Student: The target is an EVE domain-containing protein from unclassified Candidatus Bathyarchaeota, possibly just one domain of it: MFPAGYILRIKHREWVQQVFDSMSYYTSIYRKWATGQIIIFAHKTDKGDSFIGFGIIGTTREFADLSEEEKRLCEQHGWKTAIDLTFMKKFSKPLPVKETFLAETLRRGKFLHGLALDDSQIRELLSQAGE

The starting binder is a nanobody, numbered sequentially along its chain: QVQLVESGGGVVQAGGSLRLSCAASGSIFIINSMAWYRQAPGNVRRLVAAIYVLRGRLNYEDSVRGRFTISRDNAENTVSLQMNSLKPEDTAIYYCNVVYWEPDDDDLHESWGQGTQVTVSS

Folding the sequences together gives this model.
């Protein structure tokens, strides 16, 4: 049984551009990533952690299958897996995490990273973000 | 920092071809993207074509798809734009753009070329 998706954080503002440009997310965390799962991306704003967009997992690639540029980047950051997305969309307006059902469980920053979500949770977040 | 050297602009009749080239040099660890933008009189600068290097994705503005081809020479960090079947509407200043990381730096940096004029006469 797999979750419907996960929350993944993008730490630096500049990396938001990389993720949406390449449609790949690099990570060191282990999950049973599966085609069709939804990733909801979080990024810290002046209003705290906010959901800024989502994507749909196509496939994953392990370190040995990465391009030379990807390997160098991943070595610098300790990453070992690329999550390749087949679709991505930024929300027109960031959705602060504190305005969602996750407000009560929210710890600032790192608590959300890698959090598994079921189908109803994903539908709720996407609906609230206007998707 | 990265310096960009552009070449290949000029004047051409409609239906003709031009090839733009841009060589990037400087302190580069990883290139995120190499791209061409253009700005026609009275308009904002708009993306024409891009290579997103980490995954090798290509992206084209709809109006140039099938007519323009962006390509990259890995050995020389050079990006080129082959422009075929040119139309008067393609008249613009074309700018090379490179987004990259420097060594030991999490920040992305951006460099722009000086721009090269492409004029397509009817």

Where do they meet?

Tutor: The target's site includes helical stretches at E14 to S22 and E69 to H77, strand residues such as S24, Y26 and D84, and loop residues such as K11, H12 and M23. All structures and binding effects here are predictions and may be mistaken.

Student: Trial 1 changes the binder's L to R at position 54, in CDR2. The leucine packs against the target's Q18, E69, E70 and L73. What happens?

Tutor: A large predicted loss, with no reliable binding pose. Despite the nearby acids, this design may depend on the leucine's compact, nonpolar packing.

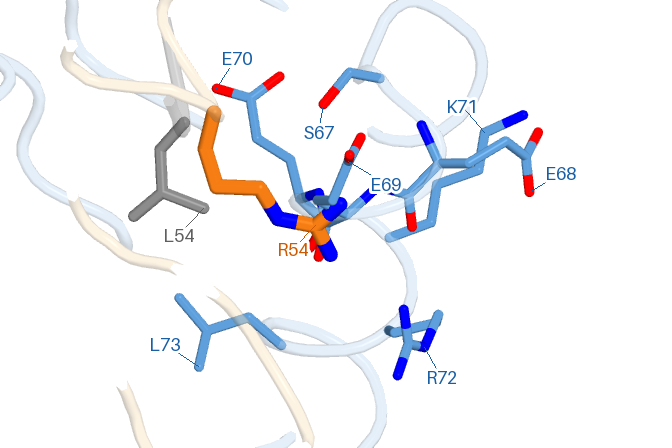
L to R at position 54, overlaid on the earlier pose near target E69, E70 and L73, with the old side chain gray, the new orange and target residues blue. Throughout, dashed lines are the polar contacts of just the one model drawn; the discussion ignores those that don't recur across predictions.

Student: Trial 2 makes two CDR1 substitutions, F to W at position 29 and I to R at position 30. F29 touches target R72 and Q76, while I30 touches target E69 and R72.

Tutor: The predicted effect is strongly negative, and the pose becomes uncertain. Extra bulk or a positive charge beside the target's R72 could be responsible, but their effects cannot be separated.

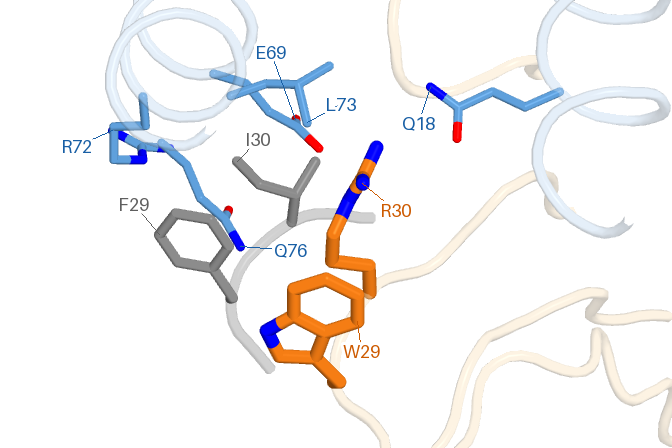
F to W at position 29 and I to R at position 30, with target E69, R72 and Q76.

Student: Trial 3 pairs N to E at position 32, in CDR1, with D to N at position 104, in CDR3. N32 hydrogen-bonds to target D21, and D104 has no lasting contact.

Tutor: The pair is predicted to boost binding and becomes the incumbent, the best design so far. E32 packs against and hydrogen-bonds to target Q18, and N104 makes a backbone hydrogen bond with Q76. Nearby, the binder's L54 loses contact with Q18. Either substitution, or both, could account for the gain.

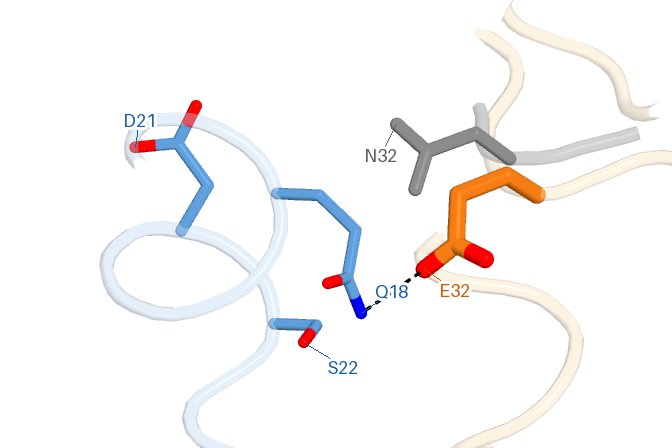
N to E at position 32, with target Q18, D21 and S22.

Student: Trial 4 is P to K at position 103, a CDR3 residue that only grazes target Q76.

Tutor: It is predicted to be helpful and is kept. The lysine also only grazes Q76, but the binder's W101 gains packing against target W79. Removing proline's backbone constraint may let the loop settle differently.

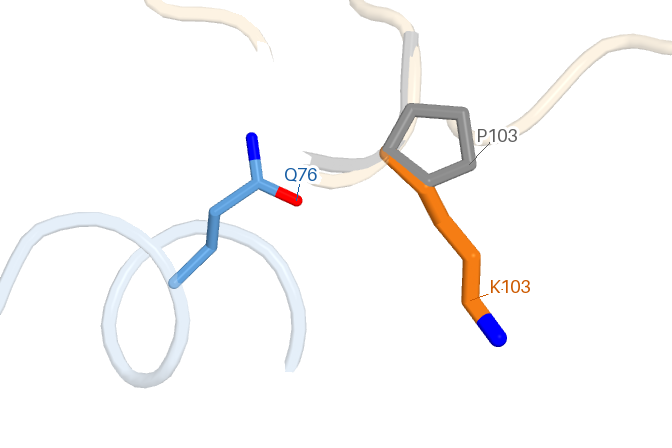
P to K at position 103, with target Q76.

Student: Trial 5 returns to L to R at position 54. In the incumbent, that leucine rests on target E69 and E70.

Tutor: This time it is a predicted gain, and it carries forward. R54 lies against target S22, S24 and Y26 and hydrogen-bonds to the S24 backbone. The binder's V53 picks up target E69, although E32 loses its hydrogen bond to Q18 and R55 its salt bridge with D84. Arginine's length and hydrogen-bond donors suit the strand, and the substitutions adopted since trial 1 presumably make that placement accessible.

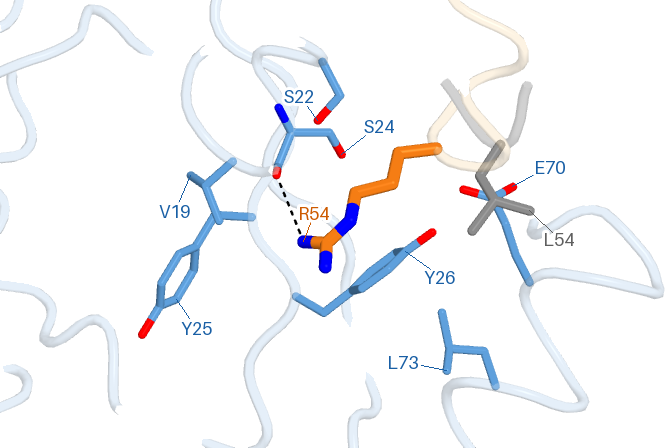
L to R at position 54, with target S22, S24, Y26 and E70.

Student: In trial 6, CDR3 gets V to W at position 99. The valine scarcely reaches target Q18.

Tutor: That is predicted to be beneficial, giving a new incumbent. W99 packs against target E14 and Q18. Its broad ring probably spans a gap that valine leaves open, covering the carbon portions of these polar side chains.

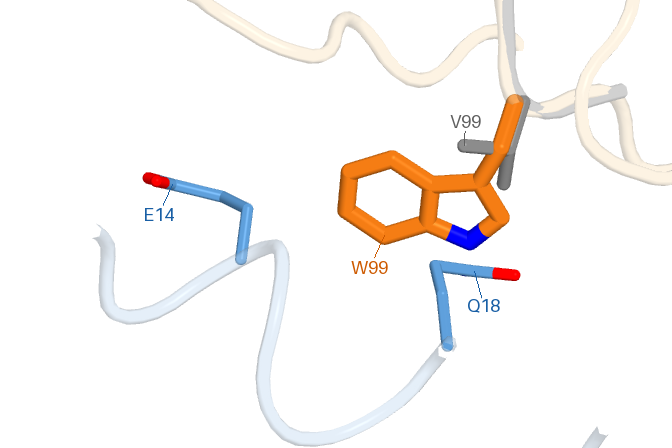
V to W at position 99, with target E14 and Q18.

Student: Trial 7 is R to D at position 54, where the arginine contacts target S22, S24 and Y26.

Tutor: It is predicted to diminish binding sharply, leaving no dependable pose. Aspartate is probably too short to reach the strand, and it brings negative charge near the target's E69 and E70.

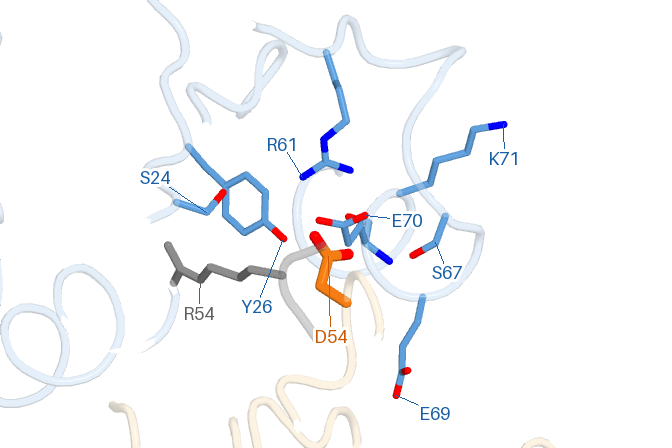
R to D at position 54, overlaid on the earlier pose near target S24, Y26, E69 and E70.

Student: Trial 8 takes the same arginine, with its strand contacts, back to the starting residue: R to L at position 54.

Tutor: The predicted loss is large, so R54 stays. Leucine returns to target E69 and E70 without reaching the strand. The binder also loses the contacts of I30 with L73, S33 with Q18 and V53 with E69. The preferred residue here seems to depend on the surrounding design.

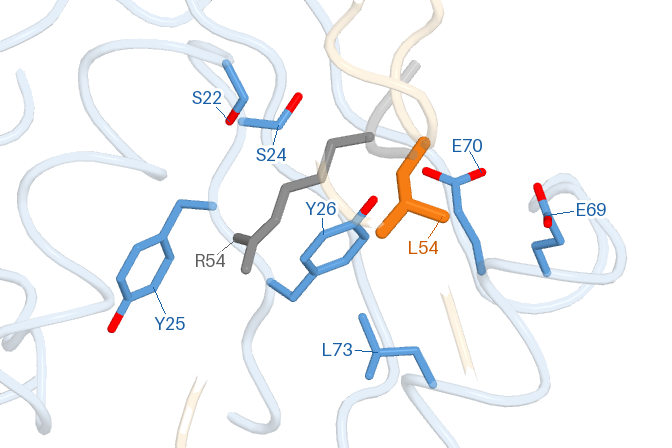
R to L at position 54, with target S24, Y26, E69 and E70.

Student: What about trial 9, S to D at position 33? This CDR1 serine hydrogen-bonds to target Q18.

Tutor: It is predicted to be very harmful, and no convincing pose emerges. Aspartate cannot donate a hydrogen bond as serine's hydroxyl can, and its charge may be unwelcome beside the binder's E32.

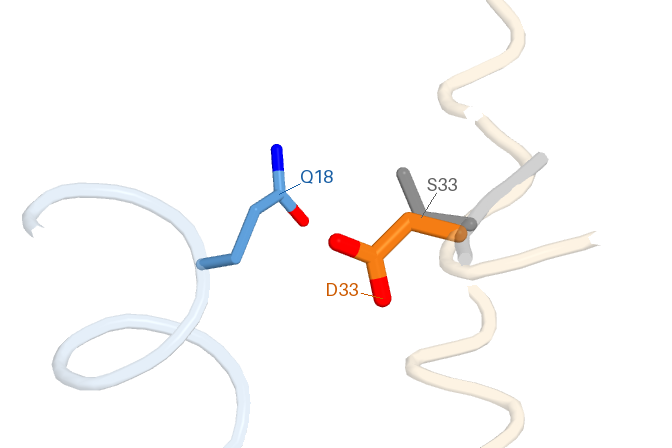
S to D at position 33, overlaid on the earlier pose near target Q18.

Student: Trial 10 combines I to L at position 31, in CDR1, with Y to R at position 52, in CDR2. I31 brushes target E69, and Y52 packs against D21 and S22.

Tutor: Together they are predicted to be strongly deleterious, with the pose unresolved. Losing tyrosine's flat packing surface is a plausible cause, but the altered branching at position 31 could matter too.

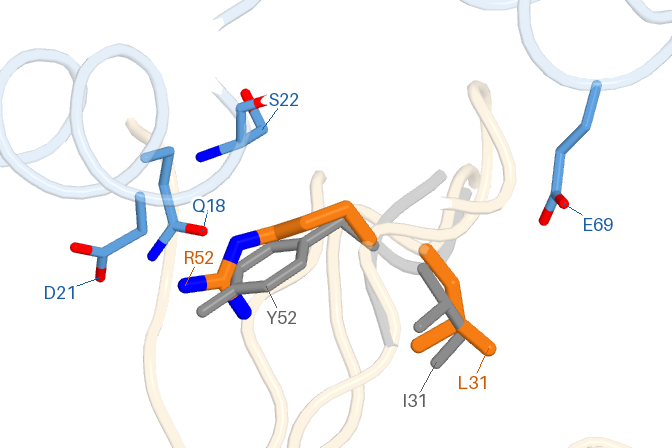
I to L at position 31 and Y to R at position 52, overlaid on the earlier pose near target D21, S22 and E69.

Student: Trial 11 has F to N at position 29 and E to R at position 32. F29 lies against target R72 and Q76, and E32 against Q18.

Tutor: The result is a steep predicted loss without a trustworthy pose. One substitution removes aromatic packing and the other reverses a charge, so either could be to blame.

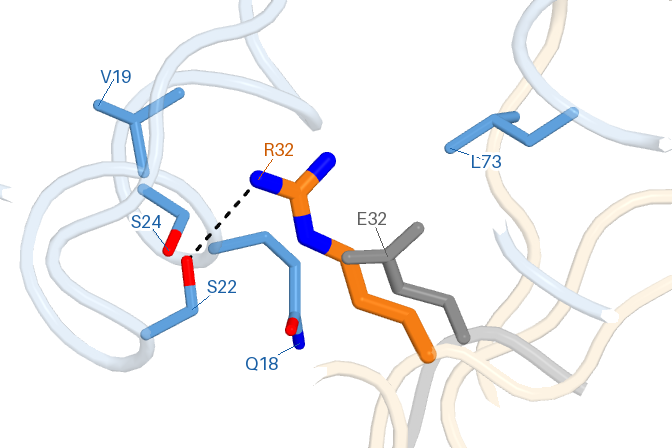
E to R at position 32, with target Q18, V19 and S22.

Student: Trial 12 is S to L at position 33, again the serine bonded to target Q18.

Tutor: Binding is predicted to diminish greatly, and the pose is in doubt. Leucine's side chain cannot hydrogen-bond and needs more room. Alongside the aspartate result, this suggests a preference for something small, neutral and polar.

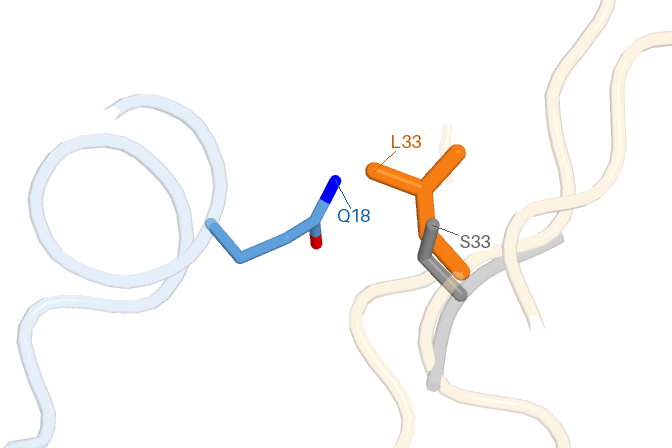
S to L at position 33, with target Q18.

Student: Trial 13 changes V to Y at position 53 and R to Y at position 55, both in CDR2. V53 touches target E69. R55 hydrogen-bonds to the backbone of M23 and L85, makes a backbone hydrogen bond with E70 and packs against D84.

Tutor: The predicted effect is heavily negative, with no credible pose. Tyrosine is unlikely to reproduce arginine's several hydrogen bonds, and a ring at position 53 may crowd the loop. Neither is tested alone.

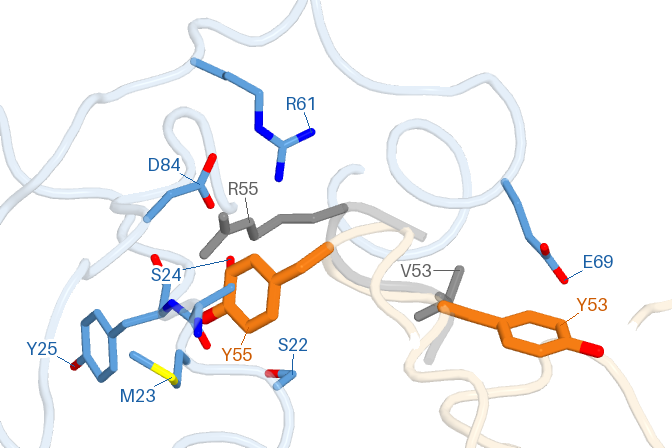
V to Y at position 53 and R to Y at position 55, overlaid on the earlier pose near target M23, E69 and D84.

Student: Trial 14 is K to L at position 103, where the lysine hardly meets target Q76.

Tutor: This is a large predicted loss, and no pose is well supported. So slight a contact does not explain it. Since leucine also frees the backbone, removing proline is unlikely to be the whole story in trial 4.

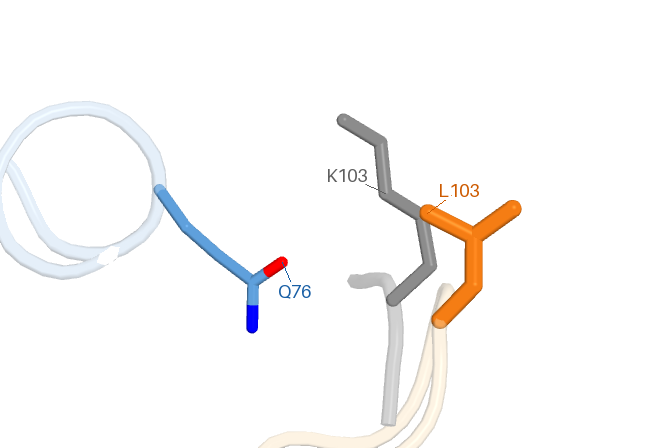
K to L at position 103, overlaid on the earlier pose near target Q76.

Student: Trial 15 makes D to F at position 107, in CDR3. The aspartate skims target H12.

Tutor: It is predicted to be neutral, so the incumbent stands. F107 packs against H12, and the binder's D106 gains a hydrogen bond to that histidine. Added contacts need not bring a gain, perhaps because this position is peripheral.

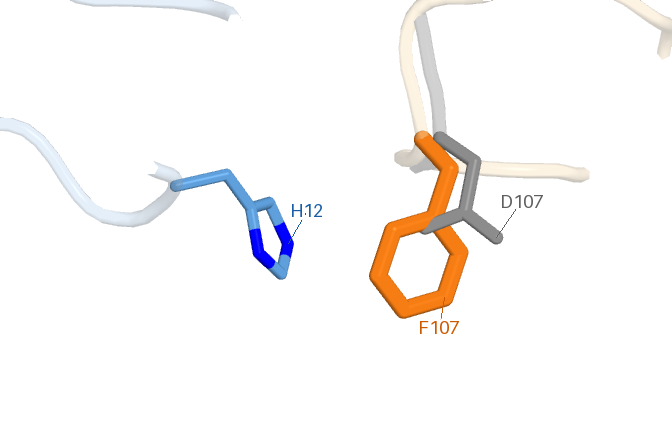
D to F at position 107, with target H12.

Student: Trial 16 is D to G at position 106. That CDR3 aspartate forms a salt bridge with target K11, packs against H12 and W15, and makes a backbone hydrogen bond with W15.

Tutor: The substitution is predicted to be highly deleterious, leaving the pose undetermined. Glycine removes the charge and side-chain packing, and may loosen the loop as well.

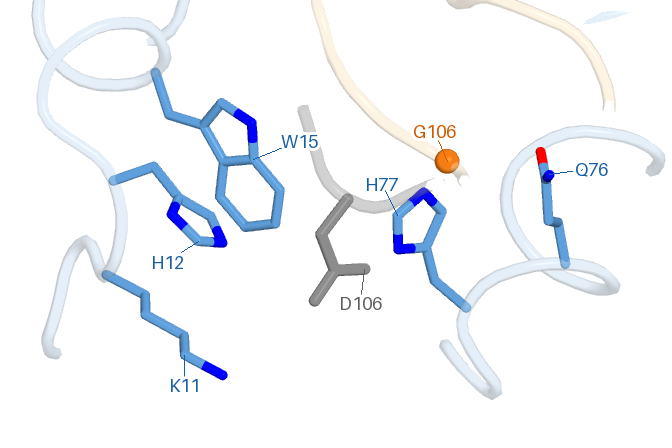
D to G at position 106, with target K11, H12 and W15.

Student: Which design is best overall?

Tutor: The incumbent from trial 6, carrying E32, R54, W99, K103 and N104. It has a confidently modelled interface and a large predicted gain over the start: QVQLVESGGGVVQAGGSLRLSCAASGSIFIIESMAWYRQAPGNVRRLVAAIYVRRGRLNYEDSVRGRFTISRDNAENTVSLQMNSLKPEDTAIYYCNVWYWEKNDDDLHESWGQGTQVTVSS

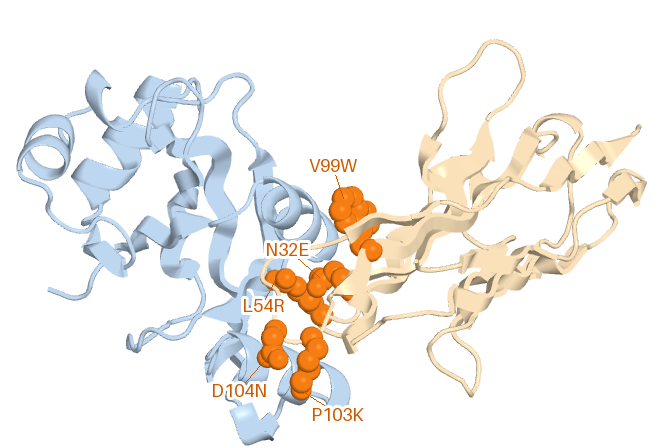
The final complex, with the target pale blue, the binder pale orange and the side chains that differ from the start as orange spheres.

Student: So what does this target want from a binder?

Tutor: The predictions favor a large aromatic at binder position 99 against target E14 and Q18, a small hydrogen-bonding residue at 33 for Q18, and an acid at 106 for K11. They favor lysine at 103, for unclear reasons, and arginine at 54 for the S24 strand once E32, K103 and N104 are present.

The modelled interface also rests on the binder's F29 and I30 against the target's R72 helix, Y52 against D21 and S22, R55 bonding to target backbone, and W101 against W15, L73 and H77, though no trial isolates these. In this setting, the predictions argue against aspartate or leucine at 33 or 54, leucine at 103 and glycine at 106.